The target is the Rx N-terminal domain-containing protein from *Punica granatum* (pomegranate); domains of this family sit at the front of many plant immune receptors. The site is mostly a groove of helices lined with greasy side chains, but its edge carries lysines and arginines. A binder therefore has to bury oily surface without stranding polar groups, and also answer the positive charge at the rim.

Target sequence: MAFVDLAVSTAVDIAKSMIVPVGRQFGYALFYKRNIQALKGELEKLHDARVGFETRCDAAVRNGEIVENEVSKWLDDVMTEEENANKQLKDWKVVMKRCFHGWIPNPKTRYVIGRKAKKVMLAIQELRGEGNFQVISHPDVPEGAVIDPTTFQISVKNKLTFYGSISPR

Starting binder, a 77-residue miniprotein: NEKKKKYLKQLKTMLKILKFMLRIFGADDDGDDDDVPENVSFNFGDDVDPEEGYKQLIRAMRSNIAQLSEMIAALEQ

The two are predicted to dock like this:
């Protein structure tokens, strides 16, 4: 009698361990709106970062500098991802309006949207993490620089000597 | 003996809940009952395609139902 009680108690514990991981997945359906709100928050931060970098790039261009290619590409990737995220948010609004609401919820649609929102949010976080540029631009080639081998050799030599004697703190 | 009856009731309640949830989630999936895999590992990772994640969830629920039914049957003799 005691070993039967132990066997059944062990079976209950085994059953719980099988079901708990599956039960956690229902969170995407139950709390899919939390994932959408997290995505919107990250999207807003990504947008603010893009505007901030665009402002710095505009200032650099006004100062006659050329924006680094990696910064320009990152800005393009960010704009593309913002467009993708906004399109998906709009599409999900339409899909959720079409779902009959009242007597049968649509848990598949909620689950899929919850997972998609999480995936897009993580992609945005990754893009934001890649936006850590210390150098965003470089000077344009100065007008008056002469590309003559003789003049170029003299100019390079003088620049090397000059920079070697200046050490600001 | 009273504990055995209590624990068997818990297992049967778990089975009922799992079957009910499968009926709700599976309403949009004409999944075949022949897709219940034996001892298959299920991946719910964030990098899994969301539609595939849904299919994995359905398969996992079916597998859990089958195993839980066998456990109950074995314990009832």
């Amino acid at each position: 009698m005691a070993f039967v009680d132990l066997a059944v108690s062990t079976a209950v514990d085994i059953a719980k361990s099988m079901i708990v991981p599956v039960g956690r997945q229902f969170g995407y359906a139950l709390f899919y709106k939390r994932n959408i709100q997290a995505l919107k928050g990250e999207l807003e931060k990504l947008h603010d970062a893009r505007v901030g970098f665009e402002t710095r790039c505009d200032a650099a261009v006004r100062n006659g500098e050329i924006v680094e290619n990696e910064v320009s590409k990152w800005l393009d990737d960010v704009m593309t991802e913002e467009e993708n995220a906004n399109k998906q948010l709009k599409d999900w609004k339409v899909v959720m309006k079409r779902c009959f609401h009242g007597w049968i919820p649509n848990p598949k649609t909620r689950y899929v949207i919850g997972r998609k929102a999480k995936k897009v949010m993580l992609a945005i976080q990754e893009l934001r993490g890649e936006g850590n540029f210390q150098v965003i631009s470089h000077p344009d080639v100065p007008e008056g620089a002469v590309i003559d081998p003789t003049t170029f050799q003299i100019s390079v030599k003088n620049k090397l000597t000059f920079y070697g004697s200046i050490s600001p703190r | 003996n009273e504990k055995k009856k209590k624990y068997l009731k818990q297992l049967k309640t778990m089975l009922k809940i799992l079957k009910f949830m499968l009926r709700i989630f599976g309403a949009d999936d004409d999944g075949d009952d022949d897709d219940v895999p034996e001892n298959v590992s299920f991946n719910f990772g964030d990098d899994v395609d969301p539609e595939e994640g849904y299919k994995q969830l359905i398969r996992a629920m079916r597998s859990n139902i089958a195993q839980l039914s066998e456990m109950i049957a074995a314990l009832e003799q």

The greasy part of the target includes Val8, Ala11, Val12, Ile14, Ile19, Val22 and Phe26. Around it lie Lys16, Arg24, Lys108, Arg115 and Lys116. The binder lays two helices across this surface, joined by a long loop. Leu11, Leu18 and Phe25 line its first helix; Tyr54, Leu57 and Asn64 belong to the second.

Structures and outcomes alike are computed: each mutant is judged from a predicted model of the complex and how favorable its interface looks, not from an experiment. Each mutant is built on the working design and replaces it only if its prediction is better.

## Mutant 1: positions 7 and 71

The mutations are tyrosine 7 to aspartate and methionine 71 to phenylalanine. In the binder, Tyr7 lies against target Val8, Ser9 and Val12, while Met71 covers Ala11 and Ile14.

Predicted affinity is lower, so the starting design remains the working design. Asp7 keeps Val8 and Val12 but loses Ser9; Phe71 keeps only Ala11. Elsewhere, binder Asp46 loses its hydrogen bond to target Tyr28. The thinner contact at both sites may contribute, though the two mutations are not separated.

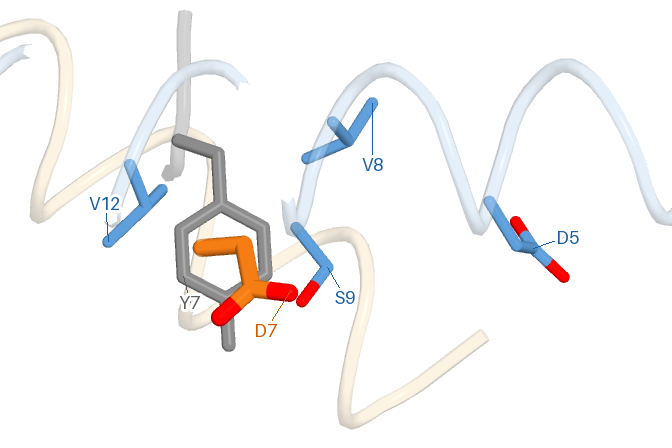
Tyrosine 7 to aspartate near target Val8, Ser9 and Val12, with the old side chain gray, the new one orange and the target's residues blue. In every panel, a dashed line is a polar contact in that particular model; the discussion ignores those that don't recur across predictions.

## Mutant 2: positions 14, 18, 51 and 75

Methionine 14, leucine 18 and leucine 75 all become isoleucine, and glutamate 51 becomes lysine. Met14 touches target Lys16 and Ile19, Leu18 touches Ile19, Glu51 rests on Val112, and Leu75 meets Val8.

The set is predicted to be very harmful and is dropped. The model gives no trustworthy placement for this binder, so its new contacts cannot be read. One plausible problem is Lys51, which brings positive charge to a side of the target already rich in it.

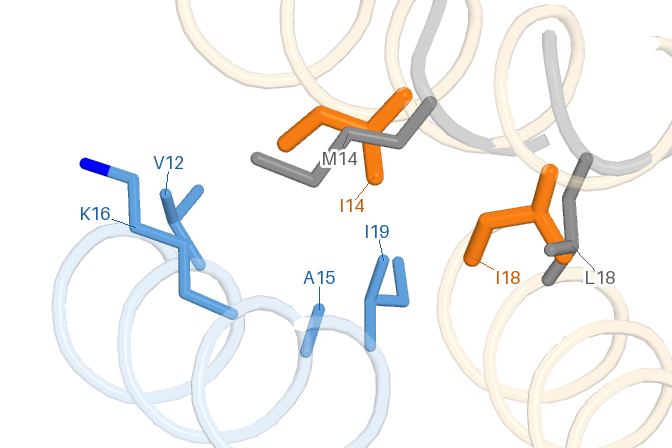
Methionine 14 and leucine 18 to isoleucine, laid onto the earlier pose beside target Val12, Ala15, Lys16 and Ile19.

## Mutant 3: positions 7 and 28

Tyrosine 7 to aspartate appears again, now with aspartate 28 to tyrosine. Tyr7 has the contacts described before; Asp28, in the loop, sits against target Lys108.

This pair is predicted to be helpful, and both mutations enter the working design. The contacts do not say why. Asp7 still loses Ser9, Tyr28 finds no lasting partner, and Leu75 loses Val8. Phe44 gains a backbone hydrogen bond to target Arg115 while Val48 loses one. At least Asp7 is compatible with a better prediction in this company.

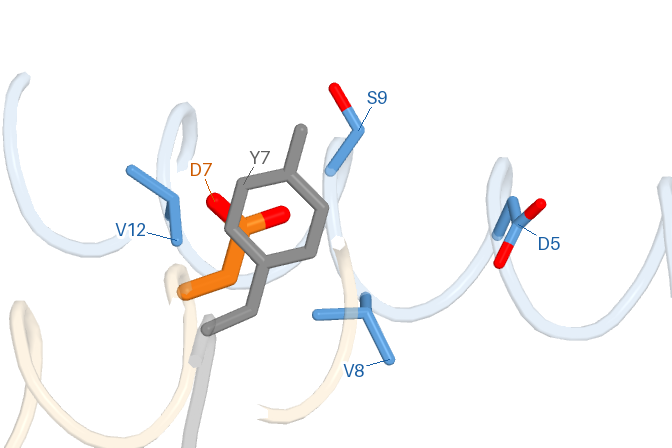
Tyrosine 7 to aspartate beside target Val8, Ser9 and Val12, in the mutant that also changes position 28.

## Mutant 4: positions 4, 7, 25 and 53

Four mutations come together: lysine 4 to phenylalanine, aspartate 7 to valine, phenylalanine 25 to asparagine and glycine 53 to leucine. Lys4 touches target Val8, and Asp7 touches Val8 and Val12. Phe25 covers Phe26, Pro107 and Lys108, while Gly53 is only marginally near Tyr111 and Arg115.

Predicted affinity is much lower, and the working design stands. No reliable pose emerges. Asn25 is a likely contributor, since a small polar side chain replaces an aromatic one against Phe26 and Pro107.

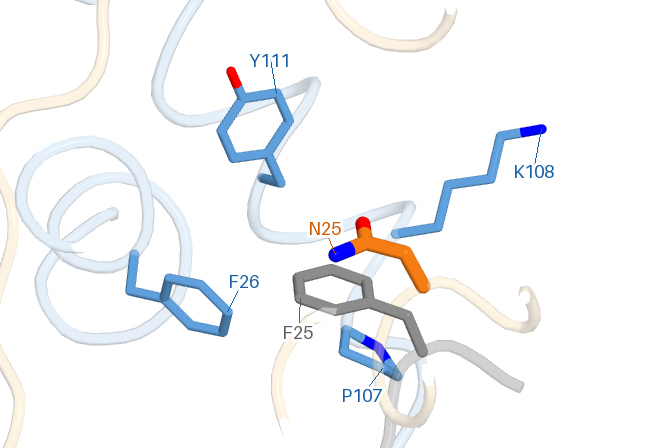
Phenylalanine 25 to asparagine, laid onto the earlier pose near target Phe26, Pro107, Lys108 and Tyr111.

## Mutant 5: positions 11, 18, 44 and 54

The mutations are leucine 11 to valine, leucine 18 to arginine, phenylalanine 44 to tryptophan and tyrosine 54 to glutamate. Leu11 lies on target Ala11 and Val12, and Leu18 on Ile19. Phe44 covers Gln25 and its backbone bonds to Arg115; Tyr54 meets Lys108 and Tyr111.

The combination is predicted to be badly harmful and is not kept. The binder cannot be placed with confidence. Arg18 probably hurts, because it sets a charge against greasy Ile19.

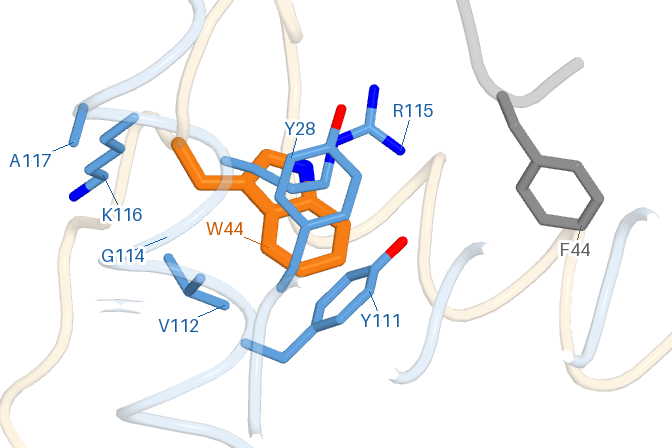
Phenylalanine 44 to tryptophan, laid onto the earlier pose near target Tyr28, Tyr111, Val112 and Arg115.

## Mutant 6: positions 20, 44, 71 and 75

Here phenylalanine 20 becomes valine, phenylalanine 44 leucine, methionine 71 tryptophan and leucine 75 phenylalanine. Phe20 has no steady contact with the target. Phe44 has the contacts just described, Met71 covers target Ala11 and Ile14, and Leu75 only grazes Val8 and Ala11.

Predicted affinity is higher, and all four mutations are carried forward. Leu44 now reaches Pro21, Val22 and Gln25, with backbone hydrogen bonds to Arg24 and Gln25. Trp71 keeps its partners, and Phe75 settles on Ala7, Val8 and Ala11. Asp46 gains a hydrogen bond to Gln25. The added greasy contact from Phe75 is a reasonable part of the explanation, but no single mutation can claim the gain.

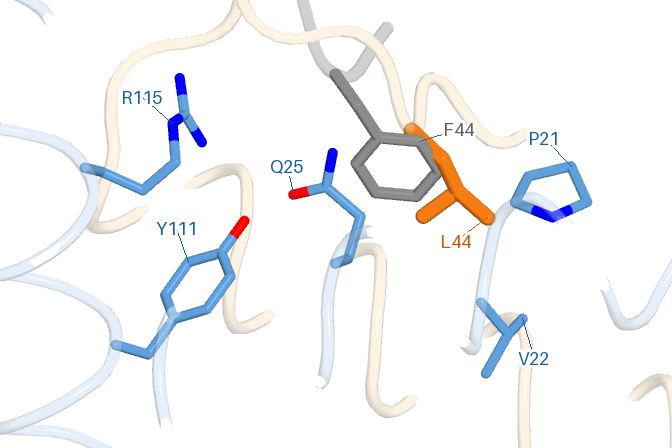
Phenylalanine 44 to leucine near target Pro21, Val22, Gln25, Tyr111 and Arg115.

## Mutant 7: positions 18, 25, 47 and 64

Leucine 18 changes to alanine, phenylalanine 25 to lysine, aspartate 47 to tryptophan and asparagine 64 to glutamine. Leu18 touches target Ile19; Phe25 covers Phe26, Ala29 and Pro107. Asp47 is at the fringe near Arg115, and the side chain of Asn64 hydrogen-bonds to the backbone of Met18.

This is predicted to be strongly harmful, leaving the working design unchanged. The model does not settle on a dependable arrangement. Lys25 likely costs something by placing a charge where Phe26 and Pro107 offer greasy surface.

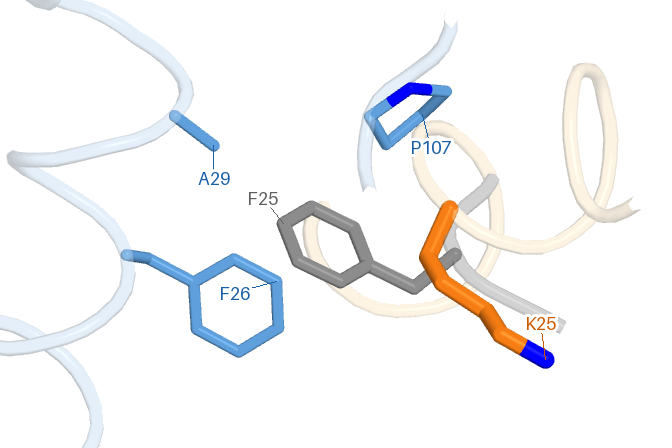
Phenylalanine 25 to lysine near target Phe26, Ala29 and Pro107.

## Mutant 8: positions 51 and 68

Glutamate 51 changes to tyrosine and leucine 68 to alanine. Glu51 now forms a salt bridge with target Lys108; Leu68 has only a marginal contact with Ala15.

Predicted affinity falls sharply, and neither mutation is adopted. There is no credible pose to inspect. Loss of the salt bridge is the likelier culprit, since tyrosine cannot supply the negative charge, but the pair is untested in parts.

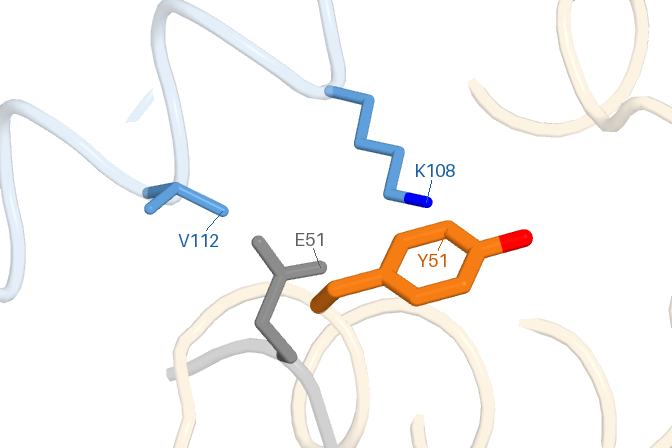
Glutamate 51 to tyrosine, laid onto the earlier pose beside target Lys108 and Val112.

## Mutant 9: positions 11 and 50

The mutations are leucine 11 to tyrosine and proline 50 to alanine. Leu11 sits on target Ala11 and Val12, and Pro50 on Val112 and Arg115.

The mutant is predicted to be very harmful and is set aside. Yet Tyr11 keeps both partners and adds a side-chain hydrogen bond to the backbone of Val12, while Ala50 keeps its partners and adds Lys116. Farther off, Asp46 loses its bond to Gln25 and Leu44 its backbone bond to Arg24. These modest losses do not explain so large a drop.

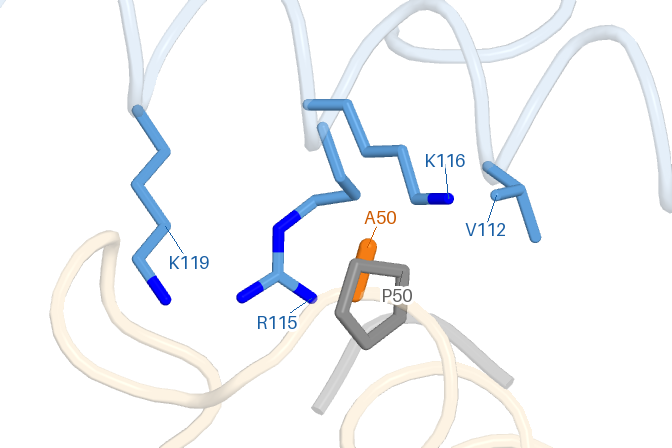
Proline 50 to alanine near target Val112, Arg115, Lys116 and Lys119.

## Mutant 10: positions 28, 45, 61 and 64

Tyrosine 28 becomes isoleucine, glycine 45 asparagine, methionine 61 tyrosine and asparagine 64 serine. Tyr28 now rests on target Asn106 and Pro107. Gly45 is barely within reach of Gln25 and Arg115, Met61 covers Val22, and Asn64 still bonds to the backbone of Met18.

Predicted affinity is far lower; the working design continues as before. The new contacts are unresolved. Serine is shorter than asparagine, so the hydrogen bond to Met18 may be out of reach.

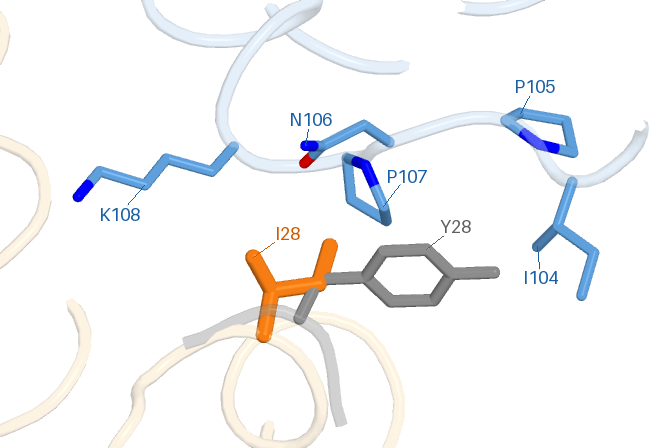
Tyrosine 28 to isoleucine near target Pro105, Asn106, Pro107 and Lys108.

## Mutant 11: positions 1, 44, 48 and 51

The set is asparagine 1 to methionine, leucine 44 to tryptophan, valine 48 to aspartate and glutamate 51 to histidine. The backbone of Asn1 bonds to target Asp5, and that of Val48 to Arg115. Leu44 packs against Pro21, Val22 and Gln25, with backbone bonds to Arg24 and Gln25; Glu51 pairs with Lys108.

Together they are predicted to be harmful, and the working design is retained. The binder shifts on the target. Met1 finds target Met1, and Trp44 keeps its packing but not its backbone bonds. Asp48 touches nothing steadily, and His51 meets Val112 instead of pairing with Lys108. The lost polar contacts offer a likely reason.

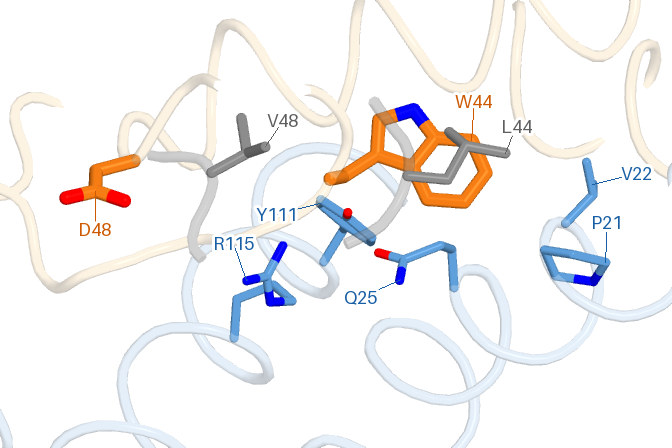
Leucine 44 to tryptophan and valine 48 to aspartate near target Pro21, Val22, Gln25 and Arg115.

## Mutant 12: positions 3 and 18

Lysine 3 changes to arginine and leucine 18 to alanine. Lys3 hardly meets target Ser9, whereas Leu18 packs against Ile19.

Predicted affinity drops, so both mutations are left out. Neither new side chain holds a steady contact. Met61 gains Phe26, but Leu44 loses its backbone bond to Arg24. Alanine is probably too small to replace leucine's greasy contact with Ile19.

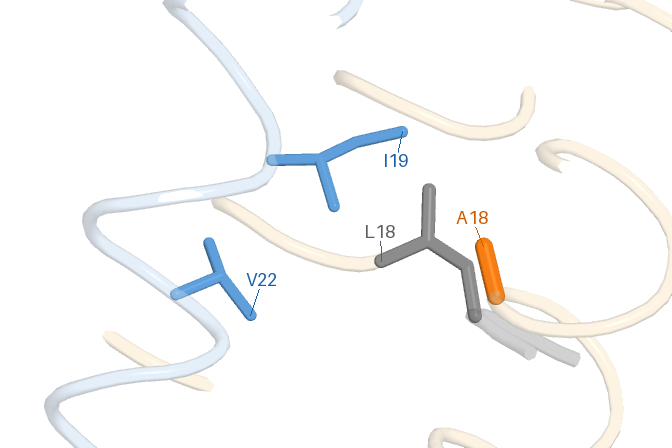
Leucine 18 to alanine near target Ile19 and Val22.

## Mutant 13: positions 4, 25, 47 and 75

Lysine 4 becomes isoleucine, phenylalanines 25 and 75 become tyrosine, and aspartate 47 becomes tryptophan. Lys4 touches target Val4 and Val8. Phe25 covers Phe26, Ala29 and Pro107; Phe75 covers Ala7, Val8 and Ala11. Asp47 has only a faint contact with Arg115.

The prediction is much worse, and none of the four is kept. No firm pose is available. The added hydroxyls may be poorly suited to these greasy surroundings, though the set cannot show which change matters.

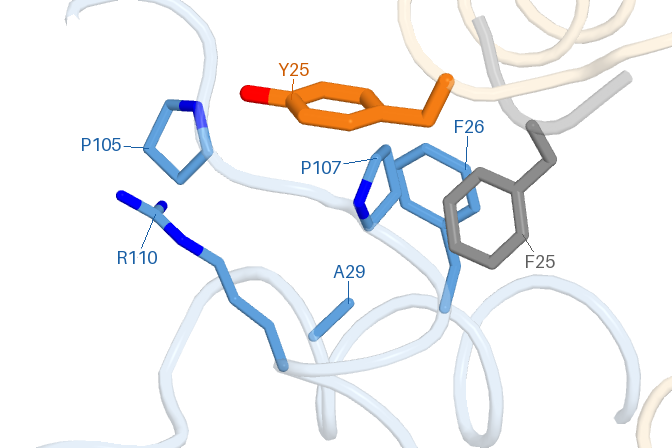
Phenylalanine 25 to tyrosine, laid onto the earlier pose near target Phe26, Ala29, Pro107 and Arg110.

## Mutant 14: positions 25 and 75

Phenylalanine 25 to tryptophan joins phenylalanine 75 to asparagine. Both phenylalanines have the contacts just listed.

This pair is predicted to be very harmful and goes no further. Trp25 keeps all its partners and adds Tyr111, but Asn75 only skims Val8. Asn64 also loses its bond to Met18. Swapping a large greasy side chain for a small polar one at 75 is the more visible loss.

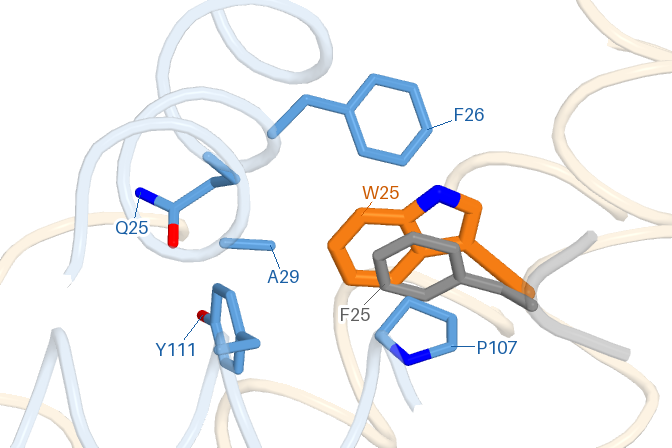
Phenylalanine 25 to tryptophan near target Phe26, Ala29, Pro107 and Tyr111.

## Mutant 15: positions 44 and 46

Leucine 44 changes to methionine and aspartate 46 to histidine. Leu44 has its packing and backbone bonds around target Pro21 to Gln25. Asp46 hydrogen-bonds to Gln25 and Tyr28, and through its backbone to Arg115.

Predicted affinity is lower, and the working design keeps Leu44 and Asp46. Met44 retains only Gln25, and His46 has just a weak contact with Arg115. Gly45 gains a backbone bond to Arg115. The loss of several hydrogen bonds and much packing fits the result.

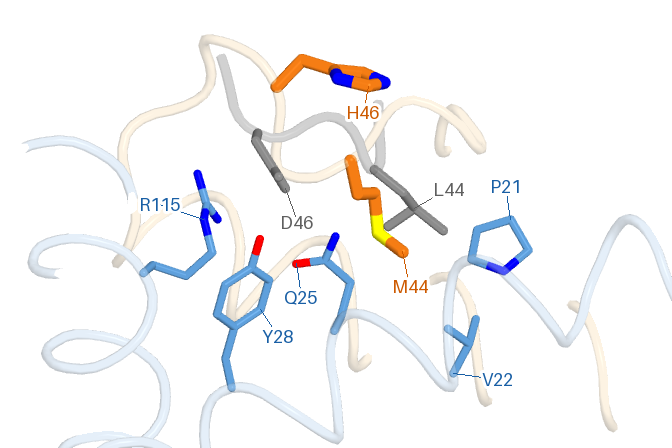
Leucine 44 to methionine and aspartate 46 to histidine near target Pro21, Val22, Gln25, Tyr28 and Arg115.

## Mutant 16: positions 25 and 28

Phenylalanine 25 to tyrosine is paired with tyrosine 28 to lysine. Phe25 covers target Phe26, Ala29 and Pro107; Tyr28 rests on Asn106 and Pro107.

The pair is predicted to be harmful and is discarded. Tyr25 keeps every partner, while Lys28 keeps none; Trp71 gains Leu6. The lost contact at 28 is the plainer explanation, without clearing Tyr25.

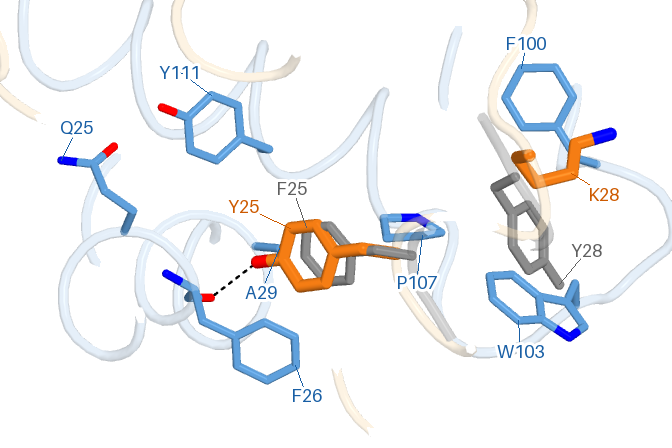
Phenylalanine 25 to tyrosine and tyrosine 28 to lysine near target Phe26, Ala29, Pro107 and Tyr111.

## Mutant 17: positions 11, 21, 51 and 68

Leucine 11 becomes proline, methionine 21 asparagine, glutamate 51 serine and leucine 68 isoleucine. Leu11 covers target Ala11 and Val12, Met21 covers Phe26, Glu51 pairs with Lys108, and Leu68 is just in range of Ala15.

Predicted affinity is drastically lower, and the working design is untouched. The predicted complex is too uncertain to read. Proline disrupts helices, so Pro11 may damage the first helix itself.

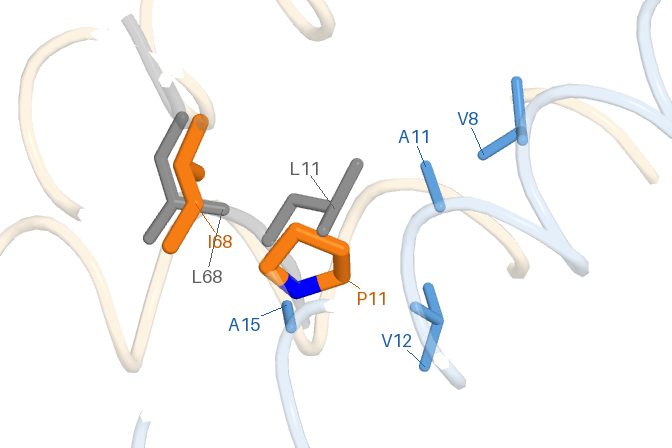
Leucine 11 to proline and leucine 68 to isoleucine, laid onto the earlier pose near target Val8, Ala11, Val12 and Ala15.

## Mutant 18: positions 25 and 54

Phenylalanine 25 changes to leucine and tyrosine 54 to phenylalanine. Phe25 has its usual three partners, target Phe26, Ala29 and Pro107; Tyr54 lies on Lys108 and Tyr111.

The pair is predicted to be helpful and joins the working design. Leu25 keeps only Phe26, but Phe54 adds Pro107 to its partners. Trp71 gains Leu6, and Ala74 gains Phe3. Phe54, lacking the hydroxyl, may suit Pro107 better, though the pair is not separated.

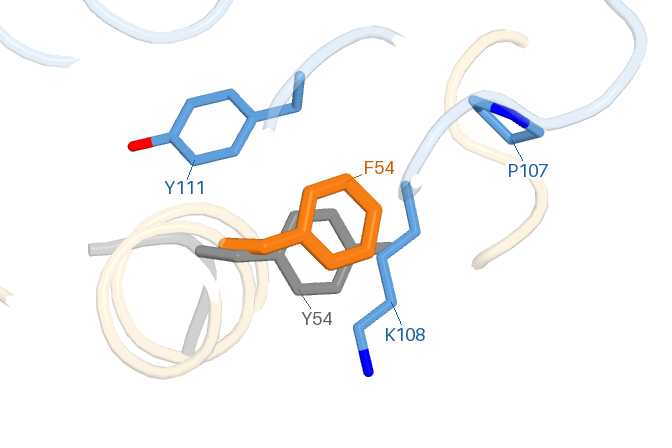
Tyrosine 54 to phenylalanine near target Pro107, Lys108 and Tyr111.

## The resulting design

This last mutant is the best overall, with predicted affinity much higher than that of the starting binder.

Final binder: NEKKKKDLKQLKTMLKILKVMLRILGAYDDGDDDDVPENVSFNLGDDVDPEEGFKQLIRAMRSNIAQLSEWIAAFEQ

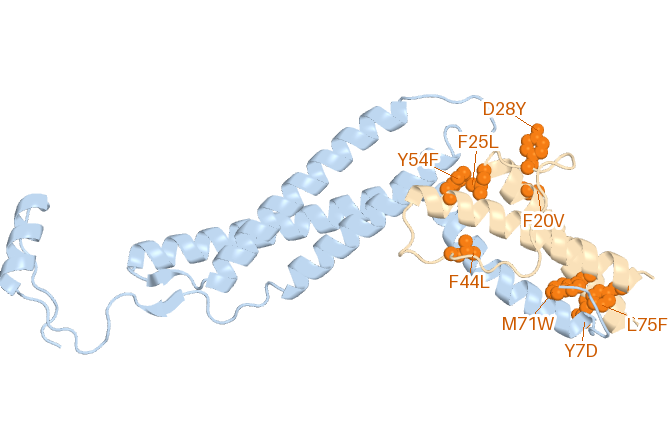
The whole final complex, with the target pale blue, the binder pale orange and the side chains that differ from the start shown as orange spheres.

## What this target wants from a binder

The predictions favor greasy side chains along the first helix. Leu11 and Leu18 serve Ala11, Val12 and Ile19 on the target; every replacement tried at either position belongs to a losing mutant. Position 25 favors leucine in the final setting, while asparagine, lysine, tyrosine and tryptophan all appear in losing sets. Asp7 is acceptable, but its own effect is unknown.

On the second helix, large aromatics at 71 and 75 suit the greasy patch from Phe3 to Ile14, and Phe54 suits Pro107 and Tyr111. Asn64 is worth keeping for its bond to the backbone of Met18, since both a longer and a shorter side chain fail in company. Glu51 answers Lys108; lysine, tyrosine, histidine and serine there all accompany losses.

In the loop, Leu44 and Asp46 together serve Pro21 to Gln25, Tyr28 and Arg115, and Tyr28 of the binder does better than isoleucine or lysine in the sets tried. The predictions advise against charge or small polar groups facing the greasy groove, proline within the first helix, and loss of negative charge near Lys108. Most mutations were tested in groups, so these are preferences to test singly, not settled rules.